Researcher: An aspartate on a strand of our target, the bacterial glycine cleavage system H protein, meets every CDR loop of the starting nanobody.

Target sequence: MNFPADLKYTKDHEWIRVEGDVAYVGITDYAQGELGEIVYVDITTEGETVAKEEVFGTIEAVKTVSDLFMPVSGEVLEVNAELEDAPELVNEDAYGKGWLIKISLTDASELEELLSAEDYQKLIAK

Starting nanobody: QVQLQESGGGLVQPGGSLRLSCAASGLHISRYNGSWYRQAPGKERELVATTRAPGGSTQYADSVKGRFTISRDNAKNTVSLQMNSLKPEDTAVYYCNLLRQSLLYAEDYWGQGTQVTVSS

Structure prediction before any mutation:
């Protein structure tokens, strides 16, 4: 339920959903729950190519500010503009309306390195 | 094993220059925010400069703005601090810091520090 099987996951609690030659990226429902209320999302990499595991933006919860890491290398095509006025969408609908960036993939083979829903569940159960 | 090796400290006269270097092993600095901190005797450690990953805006303490320049070289895996127009007030131990702040935890690495002494 909280781990959609059609997604891939990272050890840093990002998810990616591939839709053809583009993909959407966000943070997991587990991560938003642990962070608490999201108050600000700062992503200025629109139009840039960002490599796997490099920072594409930051996210601010009441208690902390965290860097967001690319699940795979890609060009940042679009930043979710609704998060400027409604960052709580990340809390309310992490896998849907709470998406952060839309990217084009520059190396689709990198998806093979990511975690399945099952492997991500094992990671956070530890 | 992650290691940060600072170099470039020493004794210099007021108005002089030094270049600090922090060489990292065991990680890729492109994934980290790099910073220099300093601590003078009897004072708390203070942030001097930061270079953010990946292509990285810089920030400086007001006391060093215009005199110090932080830079990174991802290919050499180093973070550097060019310190110009040094003043006695810049005397401190300077520490390299690499921080990877993920959503639910942080990787925070520190060097052992390098002494900078500005004295006539």
């Amino acid at each position: 339920m909280n781990f959609p099987a059609d997604l891939k996951y990272t050890k840093d609690h990002e998810w990616i959903r591939v839709e053809g030659d583009v993909a959407y990226v966000g943070i997991t429902d587990y991560a938003q729950g642990e962070l608490g209320e999201i108050v600000y999302v700062d992503i200025t990499t629109e139009g840039e190519t960002v490599a796997k595991e490099e920072v594409f933006g930051t996210i601010e919860a009441v208690k902390t500010v965290s860097d967001l890491f690319m699940p795979v290398s890609g060009e940042v095509l679009e930043v979710n503009a609704e998060l400027e006025d409604a960052p709580e969408l990340v809390n309310e609908d992490a896998y849907g309306k709470g998406w952060l960036i839309k990217i084009s993939l520059t190396d689709a083979s990198e998806l093979e390195e990511l975690l399945s829903a099952e492997d991500y569940q094992k990671l956070i159960a530890k | 094993q992650v290691q940060l090796q600072e170099s470039g400290g020493g004794l210099v006269q007021p108005g002089g220059s030094l270049r600090l270097s922090c060489a990292a092993s065991g990680l890729h600095i492109s994934r980290y925010n790099g910073s220099w901190y300093r601590q003078a005797p009897g004072k708390e450690r203070e942030l001097v400069a930061t270079t953010r990953a990946p292509g990285g805006s810089t920030q400086y303490a007001d006391s060093v703005k215009g005199r110090f320049t932080i830079s990174r070289d991802n290919a050499k895996n180093t973070v550097s601090l060019q310190m110009n127009s040094l003043k006695p007030e810049d005397t401190a131990v300077y520490y390299c810091n690499l921080l990877r702040q993920s959503l639910l935890y942080a990787e925070d690495y520190w060097g052992q520090g390098t002494q900078v002494t500005v004295s006539s």

Modeller: That is target D67, numbering each chain sequentially rather than by an antibody scheme. All structures and binding effects here are computed, not measured, and may be mistaken. Each trial is compared with the parent sequence, the best design so far.

Researcher: What do H28T and Y105G do?

Modeller: Together they are predicted to be beneficial, and both enter the parent sequence. Position 28 in CDR1 has no stable contact either way, while G105 in CDR3 gives up a hydrogen bond to target D12. Binder L103 and L104 gain packing against target L68 and A31, respectively, so the loop may settle more snugly.

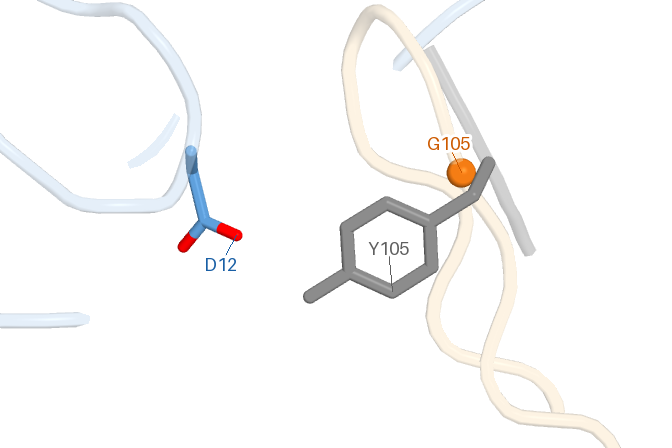
Y105G beside target D12, with the old side chain gray, the new residue orange and the target blue. These views use one predicted model apiece and draw its polar contacts as dashes; the description keeps to bonds found in a majority of the models.

Researcher: How about L103Y with L104F?

Modeller: That variant underperforms badly in silico. In the parent sequence, L103 lies against target H13, I27 and L68, and L104 against H13 and the helical Y30, A31, E34 and L35. The aromatic version cannot be placed reliably, perhaps because the rings fit this largely hydrophobic patch poorly.

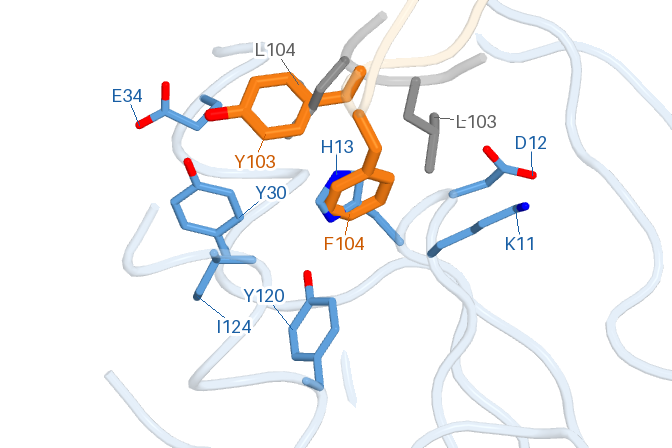
L103Y and L104F superimposed near target H13, Y30 and E34.

Researcher: And L103N with L104V?

Modeller: These are predicted to be strongly deleterious, with no dependable binding mode. Asparagine is polar and valine is shorter, so they probably cannot replace the leucines' packing.

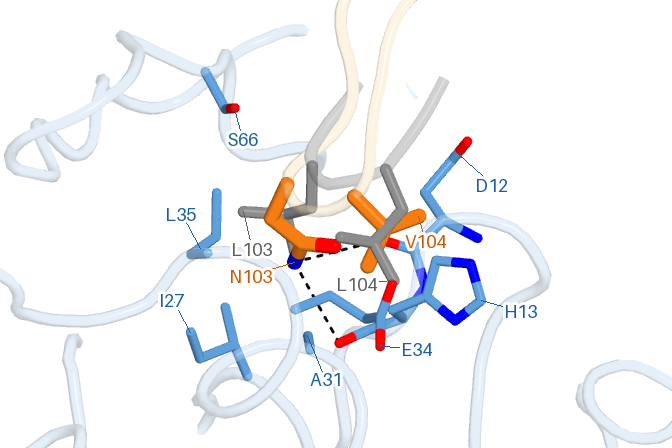
L103N and L104V near target H13, I27 and L35.

Researcher: What about R31K in CDR1 and S102L in CDR3?

Modeller: The pair underperforms by a wide margin in silico. K31 preserves the salt bridge to target E53. L102 keeps its backbone hydrogen bond to target S66 but leans on F69 instead of D12, and the neighbouring leucines lose target L68 and A31. Extra bulk may displace the loop.

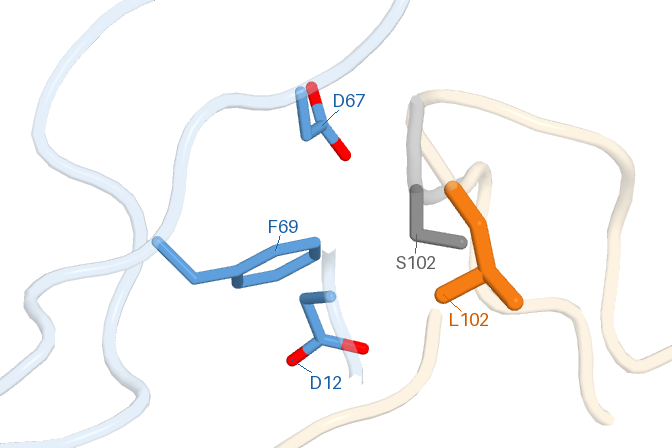
S102L with target D12, D67 and F69.

Researcher: Suppose we combine R100F and S102N?

Modeller: The predicted effect is severely deleterious, and the binder's placement becomes uncertain. R100 in CDR3 forms a salt bridge with target D12 and rests on F69. Phenylalanine cannot supply that charge, though the larger residue at 102 may also matter.

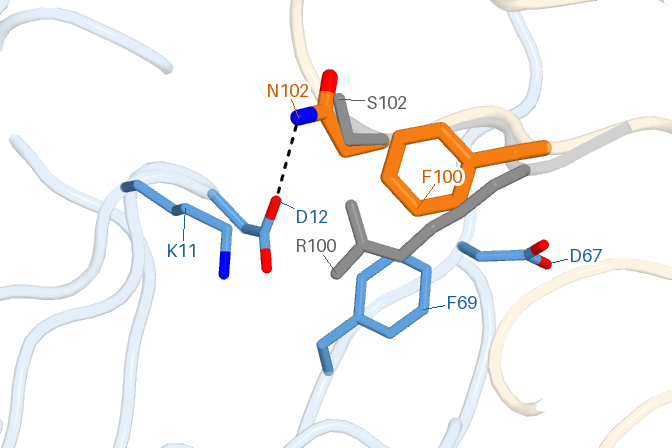
R100F and S102N near target D12, D67 and F69.

Researcher: How do S102T and L103K fare?

Modeller: They greatly underperform in silico, giving no trustworthy complex. Lysine would bring charge against target I27 and L68, and threonine adds a branch beside the backbone bond to target S66. Either could be responsible.

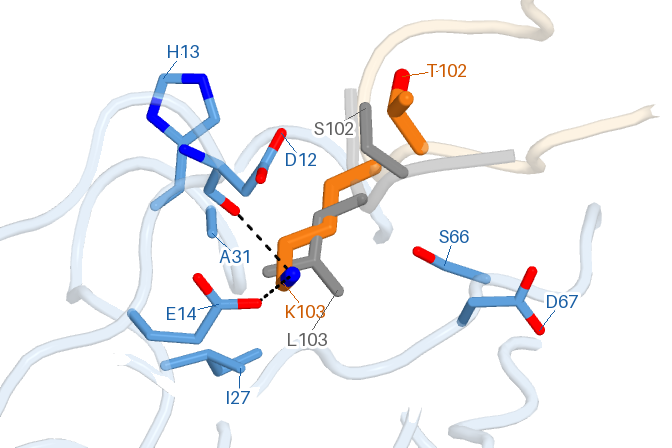
S102T and L103K among target D12, H13, I27 and S66.

Researcher: What happens with N33Q and R100L?

Modeller: They are predicted to be deleterious. Q33 in CDR1 loses the hydrogen bond to target D67, and L100 retains target F69 but forfeits the D12 salt bridge. Binder R31 now reaches both D12 and F69, apparently without making up the loss, while binder S30 releases target E54.

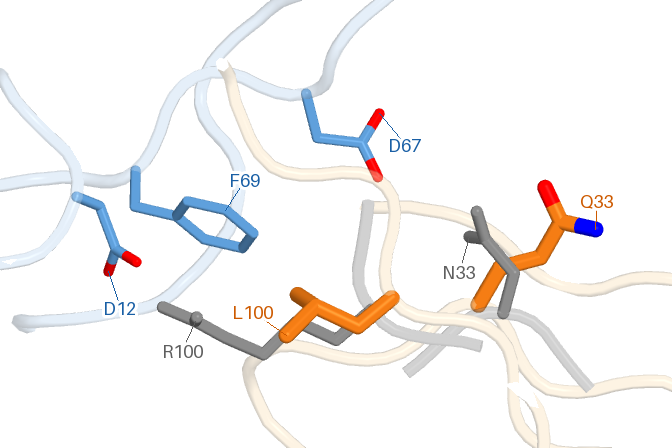
N33Q and R100L with target D12, D67 and F69.

Researcher: And R31N with L103R?

Modeller: In silico, this design underperforms heavily. It has no reliable pose, but losing the salt bridge to target E53 and putting charge into the hydrophobic patch are both plausible causes.

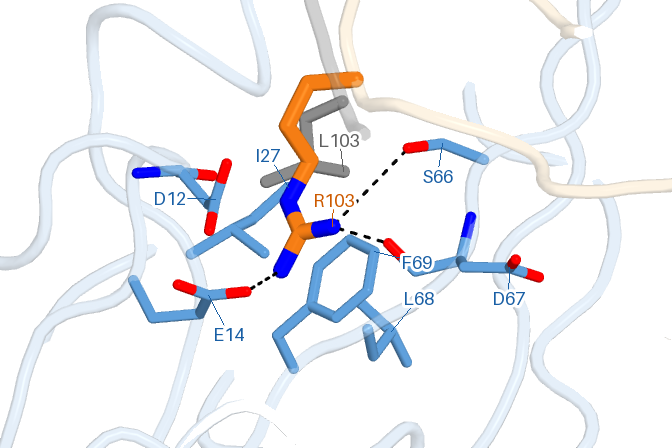
L103R near target I27, S66 and L68.

Researcher: What of P54K in CDR2, together with L104Y?

Modeller: That combination is predicted to be highly deleterious, leaving the binding geometry unresolved. Binder P54 only grazes target E54, whereas L104 nestles against the helical residues. I suspect the tyrosine, but this trial cannot separate the mutations.

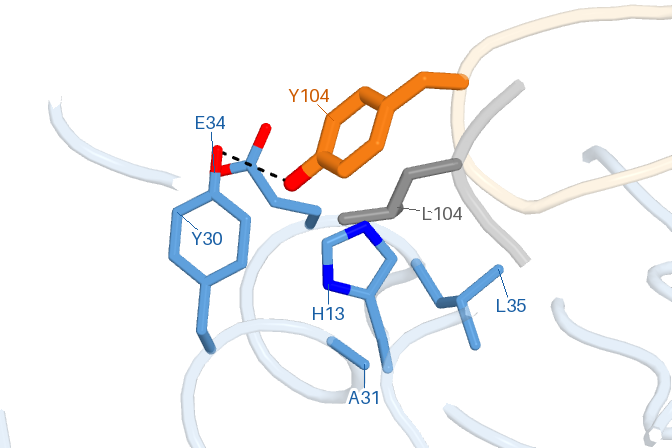
L104Y with target H13, Y30, A31, E34 and L35.

Researcher: How about S30R and P54L?

Modeller: This variant outperforms the parent sequence in silico and replaces it. R30 in CDR1 turns a hydrogen bond with target E54 into a salt bridge. L54 reaches target T45, V55 and G57, suggesting that leucine covers surface that proline leaves open.

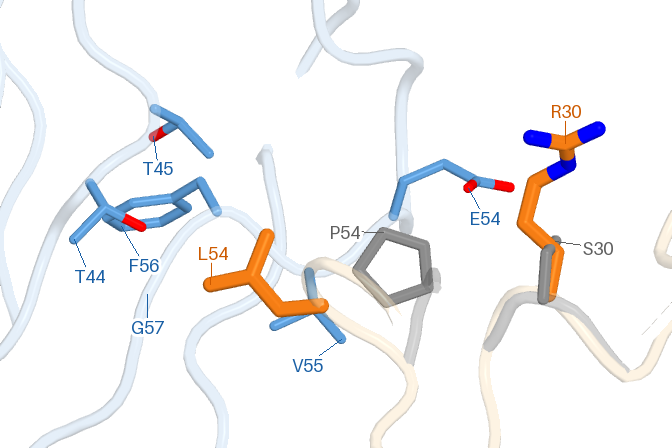
S30R and P54L superimposed near target T45, E54, V55 and G57.

Researcher: What follows from R30S with S102A?

Modeller: The pair is predicted to be beneficial, and both mutations carry forward. S30 returns to hydrogen bonding with target E54, so its salt bridge looks dispensable. Like serine, A102 touches target D12 and bonds to S66 through its backbone. The contacts do not explain the gain.

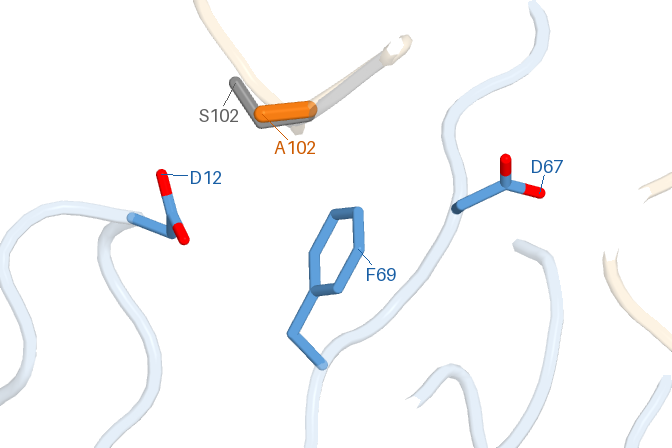
S102A with target D12, D67 and F69.

Researcher: And N33D with A53K?

Modeller: They underperform sharply in silico. K53 in CDR2 firms up alanine's faint contacts with target V55 and D67, even adding a salt bridge. However, D33 loses its light touch on D67, and binder L54 loses target G57. Repulsion between the aspartates may outweigh the new bridge.

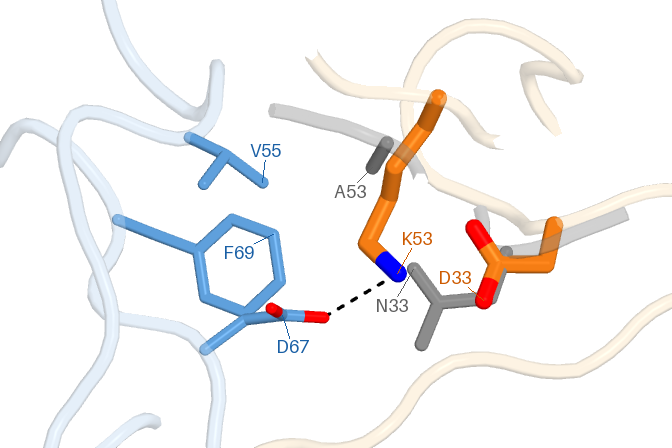
N33D and A53K near target V55, D67 and F69.

Researcher: What do R52W and L103I give?

Modeller: A deleterious result is predicted. W52 in CDR2 loses the salt bridge to target D67 and finds no lasting replacement. I103 extends its packing to target L35 and I59, but the backbone bonds from binder 102 and 103 to target S66 disappear. Broader packing seems not to repay those polar losses.

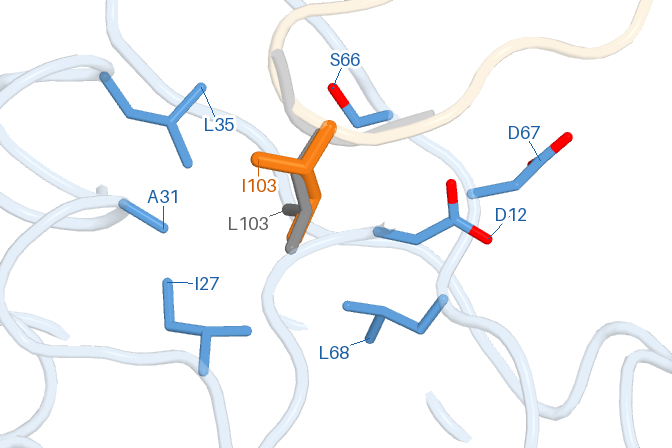
L103I among target I27, L35, S66 and L68.

Researcher: How does R100Y with L104G compare?

Modeller: It underperforms in silico. Y100 stays against target F69 but offers D12 a hydrogen bond in place of a salt bridge. G104 merely brushes target H13, abandoning the helical residues, and binder L103 loses its bond to target S66. Gains elsewhere, including a bond from binder N33 to target D67, apparently fall short.

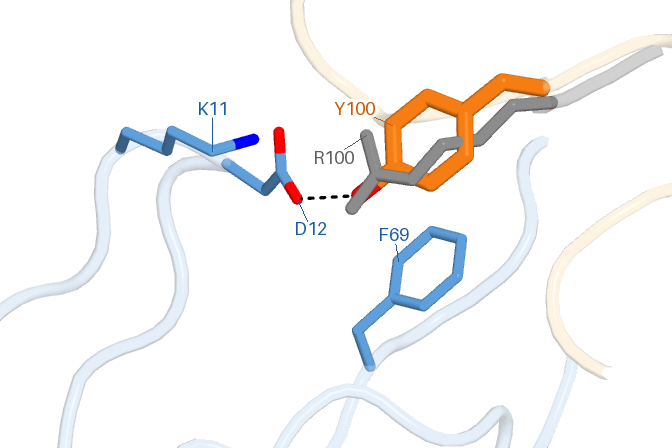
R100Y with target K11, D12 and F69.

Researcher: What about N33E and L54S?

Modeller: These are predicted to be strongly deleterious. L54 spans target T45, V55, F56 and G57, of which serine keeps only V55. E33 loses the marginal contact with target D67, so reduced packing and like charges may both contribute.

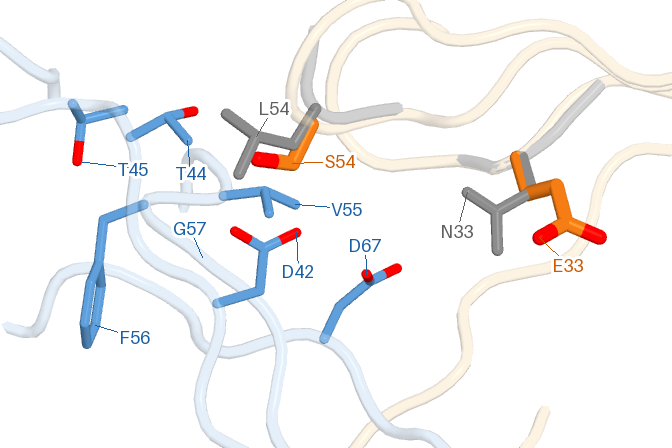
N33E and L54S near target T45, V55, F56, G57 and D67.

Researcher: And A102G with L103Y?

Modeller: The variant underperforms severely in silico. G102 loses its packing on target D12 and its bond to S66. Y103 shifts from target I27 and L68 to A31 and L35, which binder L104 then loses. The ring may be crowding out its neighbour.

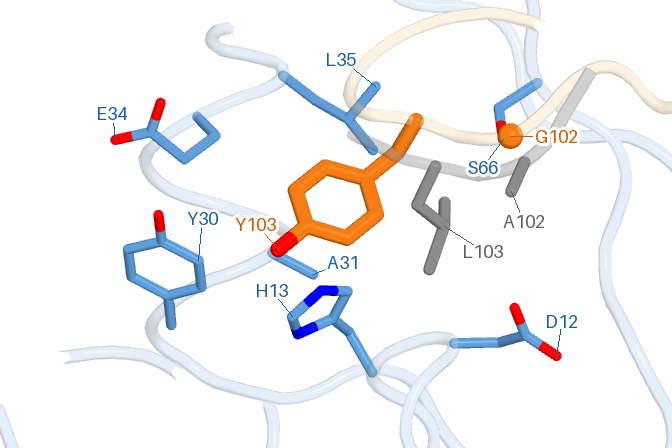
A102G and L103Y among target D12, H13, A31, L35 and S66.

Researcher: Which design is best overall?

Modeller: The one carrying H28T, P54L, S102A and Y105G, which far outperforms the starting nanobody in silico and has a confidently predicted interface.

Its sequence: QVQLQESGGGLVQPGGSLRLSCAASGLTISRYNGSWYRQAPGKERELVATTRALGGSTQYADSVKGRFTISRDNAKNTVSLQMNSLKPEDTAVYYCNLLRQALLGAEDYWGQGTQVTVSS

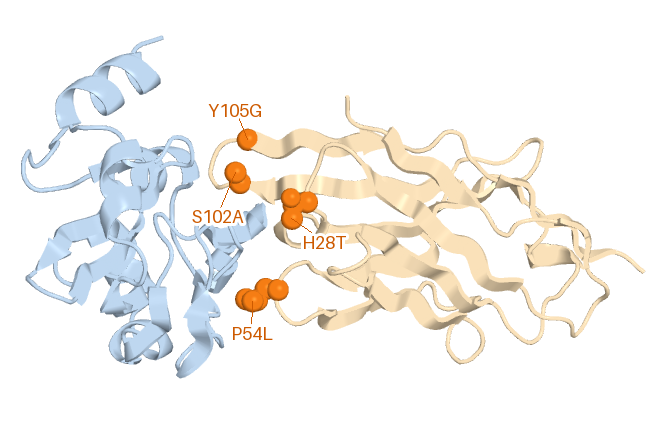
The final complex, with the target pale blue, the binder pale orange and side chains that differ from the start as orange spheres.

Researcher: So what does this target want from a binder?

Modeller: The predictions favor leucines at binder 103 and 104, covering the patch around target H13, and a small alanine at 102. That loop also makes backbone hydrogen bonds, from Q101 to target D67 and from 102 and 103 to target S66. Another leucine at binder 54 suits the surface around target V55.

For the acidic residues, they favor arginines: binder R31 for target E53 and E54, R52 for target D67, and R100 for target D12. Serine suffices at binder 30.

Because the mutations come in pairs, individual preferences remain inferences. Still, the predictions argue against aromatic, polar or charged replacements for the CDR3 leucines, shrinking 54 or 104, enlarging 102, placing an acid at 33, and trading R52 or R100 for uncharged side chains.